Client: The target is a response regulator from an unclassified Sphingomonas, possibly just one domain: MHALIIENQFLIATHVEDCLRDLRYKSFDVVETQEASIAAAEEHCPDLITADHKLALGTGVDAIHAICADRNIPFVLITCYPKEVERELPDAKILAKPISSDALSDAVREAVAAVGKTSGSQHADI

My starting nanobody is: QVQLVESGGGLVQAGGSLRLSCAASGSSISDLQMGWYRQAPGKQRDFLAVIDQDGSAFYADSVKGRFTISRDNAKNTAYLQMNSLKVEDTAVYYCAAAYGISEKEIYWGQGTQVTVSS

This is the structural model for those sequences.
């Protein structure tokens, strides 16, 4: 399984990658901008997206909108500002910083389960 | 070549406090994310805390509220203030530094031993 990690803090991205390896994700793209995330998803469509909302350029919300416009990919947003993200993506799985391995694992399982319940949908409305 | 040297480790009684220092050379820490990790014997290295270039901090759940990461760019040093120490906090503590995602390199210190006695 392939994961896309959208995070501008390399030490945080390394921790997220380690947690996802324990959830049996074996290949990863790690990117720090909205534009790079869109390009990475086109080159290798991910089975999961984790995104920080604040990026070096752009936002995690805008990256998710662009990547998932016509694809049903489970995602988790990680943010210090969960209320702002809830307004922009009210059905999103949002994980408030600071994160732990257990909280990330639970959020990923919930996001994957939610996409499985909507299988057969032509367009994921995130 | 970023070089990191930890200090301030030692023996402390449970409930006590320690402050670890990480002195950097070869680069200004104003360009670096700074982090703290620990490794107990026979275990994998655990993430504890990170502080970005803007001073925003991020903690593992296990240490939130007890540990505080900080930076002093003028002294080129990062710190970990550890309060309410427990025996299970006994480990070798490592400072880490990174520039950004495109560099994909983590610089590590040598480690400093923290031993918490009951």
């Amino acid at each position: 399984m392939h994961a896309l990690i959208i995070e501008n803090q390399f030490l945080i991205a390394t921790h997220v990658e380690d947690c996802l390896r324990d959830l049996r994700y074996k290949s990863f793209d790690v990117v720090e901008t909205q534009e790079a995330s869109i390009a990475a998803a086109e080159e290798h469509c991910p089975d999961l997206i984790t995104a920080d909302h604040k990026l070096a350029l752009g936002t995690g919300v805008d990256a998710i909108h662009a990547i998932c416009a016509d694809r049903n990919i489970p995602f988790v947003l990680i943010t210090c500002y969960p209320k702002e993200v809830e307004r922009e993506l009210p059905d999103a799985k949002i994980l408030a910083k600071p994160i732990s391995s257990d909280a990330l694992s639970d959020a990923v399982r919930e996001a994957v389960a939610a996409v499985g319940k909507t299988s057969g949908s032509q367009h994921a409305d995130i | 070549q970023v070089q990191l040297v930890e200090s301030g480790g030692g023996l402390v009684q449970a409930g006590g406090s320690l402050r670890l220092s990480c002195a950097a050379s070869g680069s200004s820490i104003s360009d670096l994310q700074m982090g703290w990790y620990r490794q107990a014997p026979g275990k994998q290295r655990d993430f504890l805390a990170v502080i970005d270039q803007d001073g925003s901090a991020f903690y593992a759940d296990s240490v939130k509220g007890r540990f505080t990461i900080s930076r002093d760019n003028a002294k080129n040093t990062a710190y970990l203030q550890m309060n309410s120490l427990k025996v299970e906090d006994t480990a070798v503590y490592y400072c880490a530094a990174a520039y950004g995602i495109s560099e994909k390199e983590i610089y590590w210190g040598q480690g400093t031993q923290v031993t918490v006695s009951s």

Where does it sit?

Consultant: Mainly on target Q9, F10, L11 and I12, a largely hydrophobic patch, numbering each chain sequentially. All structures and binding outcomes here are computed predictions, not measurements.

Client: What would you anticipate from D54Y/G100I/I101Y/I106V in the binder?

Consultant: A steep predicted decline, so the start remains the working design. In the original CDR3, I101 rests against target N8, F10 and E32, and I106 against target F10 and L11. Binder G100 and CDR2's D54 only graze the surface. The mutant has no reliable pose; crowding around target F10 is one possibility.

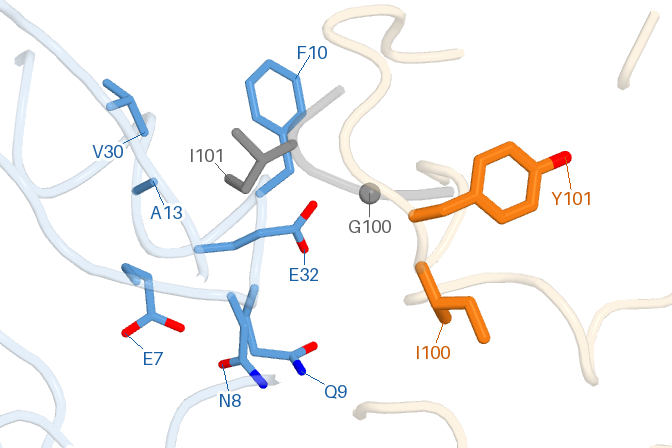
I101Y/G100I overlaid on the earlier pose near target N8, F10 and E32, with old side chains gray, new ones orange and target residues blue. These views use one predicted model apiece and draw its polar contacts as dashes; the text follows the consensus of the predictions, so the two can differ.

Client: How does Q33E/F58I/I101V/E103P change binding?

Consultant: It boosts predicted binding and becomes the working design. In CDR1, E33 keeps glutamine's hydrogen bonds to the backbone of target F10 and L11, where a carboxylate may suit the amide groups. CDR2's residue 58 moves from target I99 to K97 and P98. Binder V101 adds target V30, while residue 103 makes no lasting contact either way.

The pose also shifts: framework Y37 hydrogen-bonds to target L11's backbone, framework R45 forms a salt bridge with target D18, and binder D52 eases off target Q9. No single mutation can take the credit.

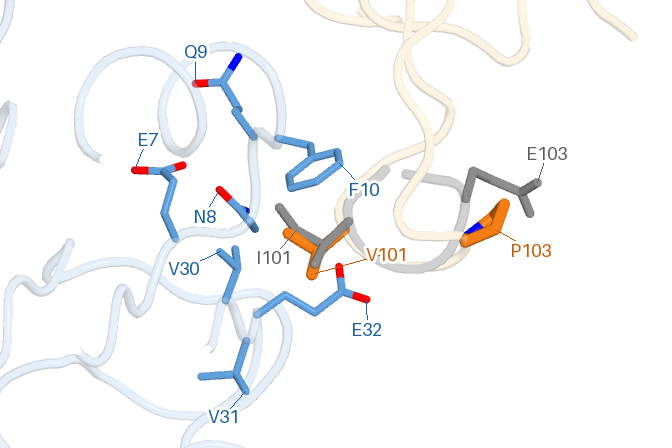
I101V/E103P near target N8, F10, V30 and E32.

Client: What's E33D/D52G/A98Q/G100S likely to do?

Consultant: Likely diminish binding sharply, with no dependable pose predicted. Binder D52 and G100 have little contact to lose. Aspartate may be too short for binder E33's backbone bonds, and glutamine at CDR3 position 98 may fit poorly against hydrophobic target F10 and L11.

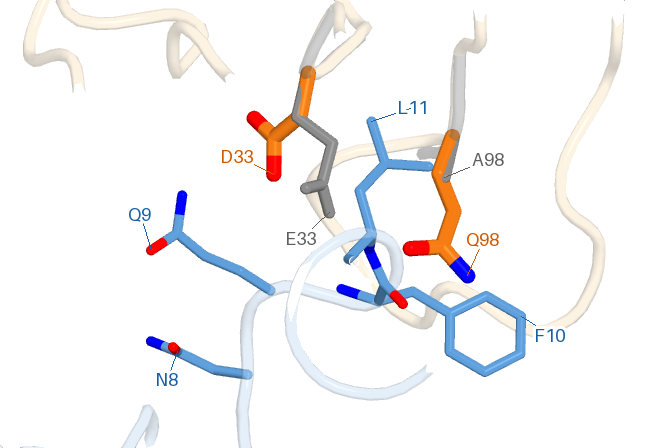
E33D/A98Q overlaid on the earlier pose near target Q9, F10 and L11.

Client: With M34I/I58L/G100L/V101M, does the binder hold on any differently?

Consultant: Yes, its predicted hold is far weaker. Binder M34, in CDR1, and G100 only brush the target, whereas I58 lies against target K97 and P98, and V101 beside target F10. Reshaping these side chains may spoil the fit, but without a trustworthy pose the cause stays open.

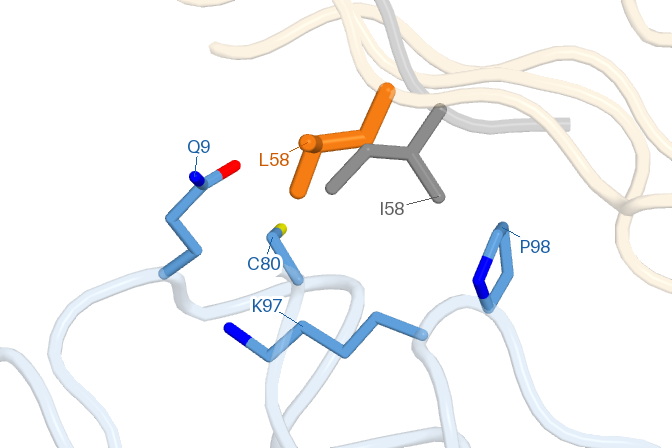
I58L near target K97 and P98.

Client: Is E33R/A97G/K104H a gain or a loss?

Consultant: Seemingly a large loss, with no convincing modelled pose. Arginine cannot accept hydrogen bonds as binder E33 can. Histidine may also forfeit binder K104's contact with target F10 and its bond to target V30's backbone. CDR3's A97 only skims target L11.

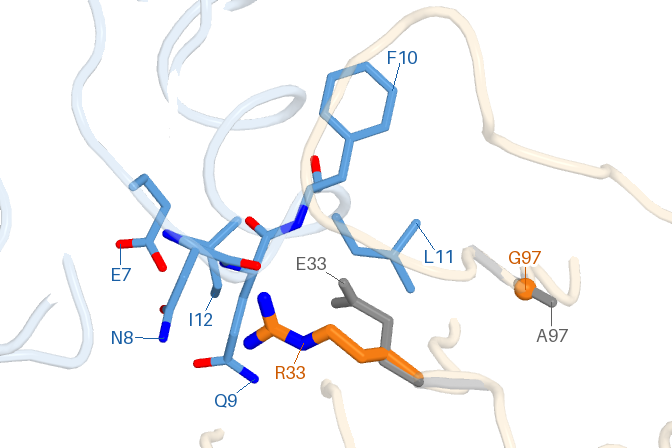
E33R/A97G overlaid on the earlier pose near target Q9, F10 and L11.

Client: What outcome would you expect from G35R/A97L/G100W/I106T?

Consultant: A severe predicted decline. Binder G35, A97 and G100 are small residues lightly touching target L11 or F10, so these bulky replacements may clash. Threonine also makes binder position 106 more polar beside that patch. No clear pose emerges to confirm either idea.

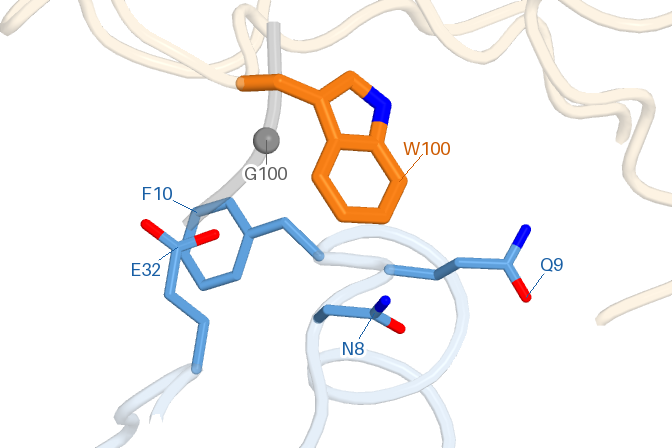
G100W overlaid on the earlier pose near target N8, F10 and E32.

Client: Briefly, what does S30K/G100T/I106V do?

Consultant: It improves predicted binding, and this becomes the working design. CDR1's residue 30 still has no steady contact, and binder T100 remains peripheral. The smaller V106 keeps target L11 but releases F10 and T14, and binder A98 also leaves target F10. Meanwhile, binder S102 gains backbone and side-chain hydrogen bonds to target E32, and binder K104 bonds to target T14. These polar contacts plausibly outweigh the lost packing, though no mutation is tested alone.

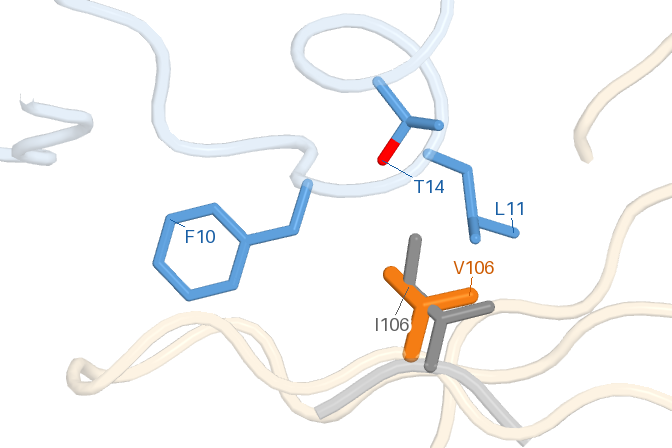
I106V near target F10, L11 and T14.

Client: What's the likely effect of V50F/Y59V/S102V?

Consultant: Much weaker predicted binding. In CDR2, F50 adds target Q9 to valine's contacts with L11 and I12, while residue 59 stays marginal. Binder V102, lacking serine's hydroxyl, loses target E32. Binder K104 trades its bond to target T14 for a salt bridge with E32, and binder Y37 and A96 lose contacts with target H15 and L11 respectively. The additions apparently cannot compensate.

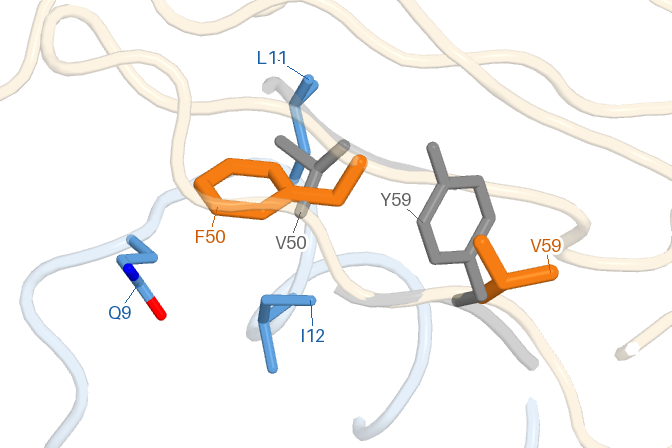
V50F/Y59V near target Q9, L11 and I12.

Client: Does Y99P/T100F/P103A alter the binder's hold?

Consultant: Yes, it is predicted to loosen. The replaced CDR3 residues touch the target only lightly. A103 now lies against target F10, but binder K104 loses target F10 and T14, and binder S102 loses its side-chain bond to target E32. Peripheral residues may therefore matter by positioning their neighbours.

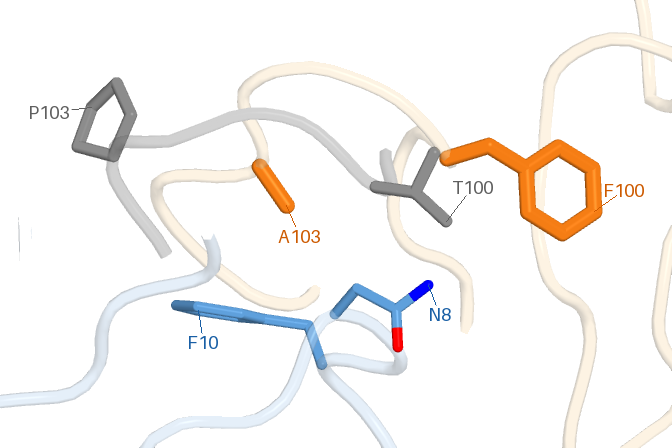
T100F/P103A near target N8 and F10.

Client: Would you call Y99W/V101N/S102R a gain or a loss?

Consultant: A heavy predicted loss. Binder residue 99 still only grazes target F10, and N101 drifts out of contact. Despite its complementary charge, R102 fails to replace serine's bonds to target E32, suggesting that geometry matters more here. Binder K104 and W108 also lose contacts with target T14.

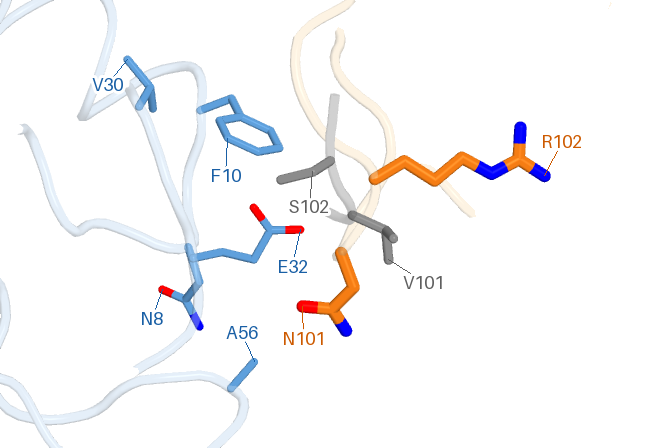
S102R/V101N near target F10 and E32.

Client: If I try E33S/Y99T/T100V/V101A, what should I anticipate?

Consultant: A large computed decline. Binder S33 loses glutamate's bonds to the backbone of target F10 and L11, probably for lack of reach, and the mutated CDR3 residues lose their light contacts. New interactions, including binder V106 against target F10, come with losses at target L11, H15 and D18.

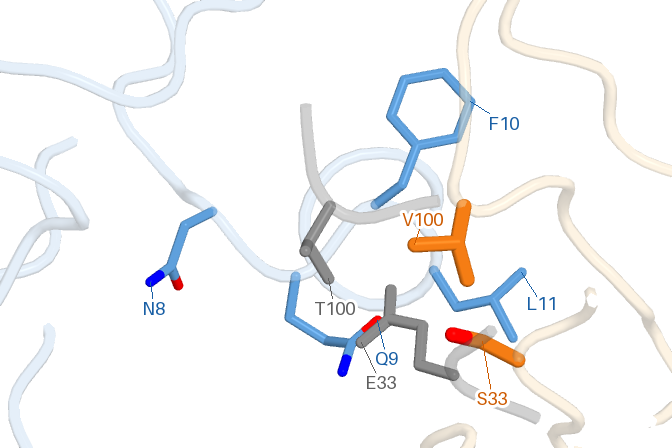
E33S/T100V near target Q9, F10 and L11.

Client: How does V50I/Y59S/Y99P/S102A affect binding?

Consultant: It erodes predicted binding. Binder I50 still meets target L11 and I12, and positions 59 and 99 stay marginal. A102 keeps the backbone bond to target E32 but lacks the hydroxyl's bond. That may contribute, alongside binder Y37's lost bond to target H15 and R45's lost packing against target D18.

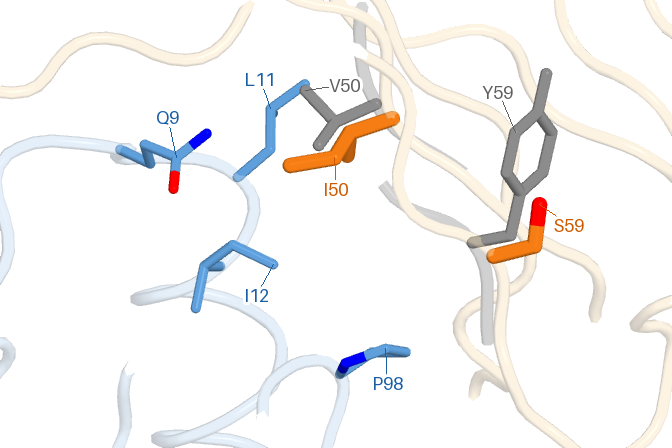
V50I/Y59S near target L11, I12 and P98.

Client: What's E33N/I58D/Y59E/A96P likely to do?

Consultant: Greatly diminish predicted binding. Binder N33 bonds to target Q9 instead of the F10 and L11 backbone, and charged D58 gives up isoleucine's nonpolar contact with target P98. Contacts at binder 59 and 96 change little, but binder F47 loses target I12, and S102 its bonds to target E32.

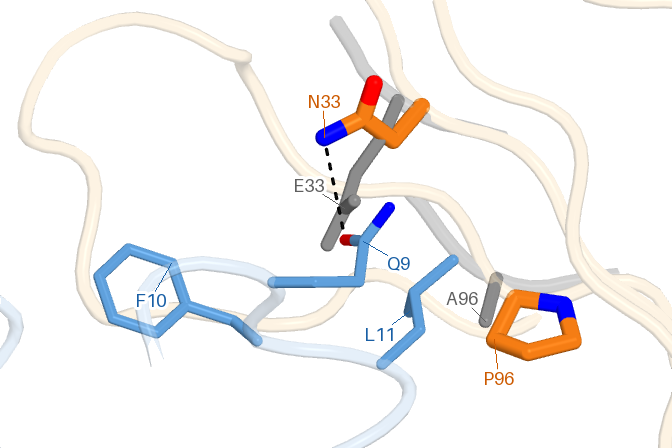
E33N/A96P near target Q9, F10 and L11.

Client: If we swap in V50K/S102Y/V106F, does the grip change?

Consultant: Yes, the predicted grip is far poorer, with no settled pose. Lysine would put charge against hydrophobic target L11 and I12, tyrosine may not reproduce serine's bonds to target E32, and phenylalanine could crowd target L11.

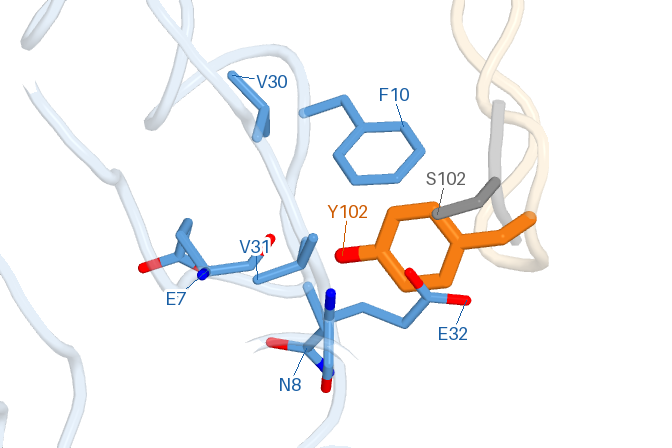
S102Y overlaid on the earlier pose near target F10, V30 and E32.

Client: And Y59L/A96V/V106Y, gain or loss?

Consultant: Seemingly a major loss, as the prediction cannot place the binder reliably. Binder Y59 hardly reaches target P98, but A96 and V106 both sit against target L11, so enlarging them may overfill that space.

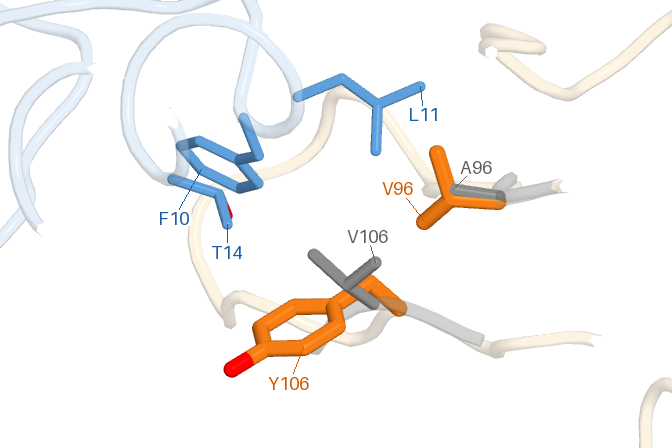
V106Y/A96V overlaid on the earlier pose near target F10, L11 and T14.

Client: Which design comes out best overall?

Consultant: The one carrying S30K/Q33E/F58I/G100T/I101V/E103P/I106V. It is predicted to bind far better than the start, with moderate confidence in its interface: QVQLVESGGGLVQAGGSLRLSCAASGSSIKDLEMGWYRQAPGKQRDFLAVIDQDGSAIYADSVKGRFTISRDNAKNTAYLQMNSLKVEDTAVYYCAAAYTVSPKEVYWGQGTQVTVSS

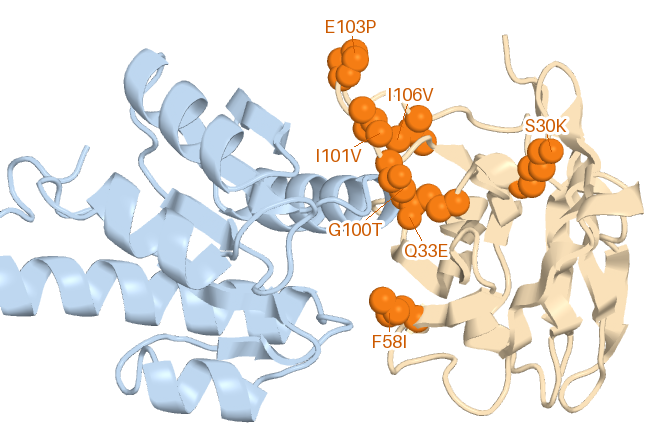
The whole final complex, with the target pale blue, the binder pale orange and side chains changed from the start as orange spheres.

Client: So what does this target want from a binder?

Consultant: The predictions favor compact nonpolar residues around target L11, namely binder V50, A96, A98 and V106, with binder F47 against target I12 and H15, I58 against target P98, and W108 against target T14.

They also favor well-placed polar partners: glutamate at binder 33 reaching the target's F10 and L11 backbone, serine at 102 for target E32, and lysine at 104 for target T14 and E17. Framework Y37 adds bonds to the target backbone, and R45 pairs with target D18.

They disfavor shorter or positive residues at binder 33, replacing S102, and bulk or charge in the nonpolar cluster around target L11. Because the mutations come in groups, each preference remains an inference.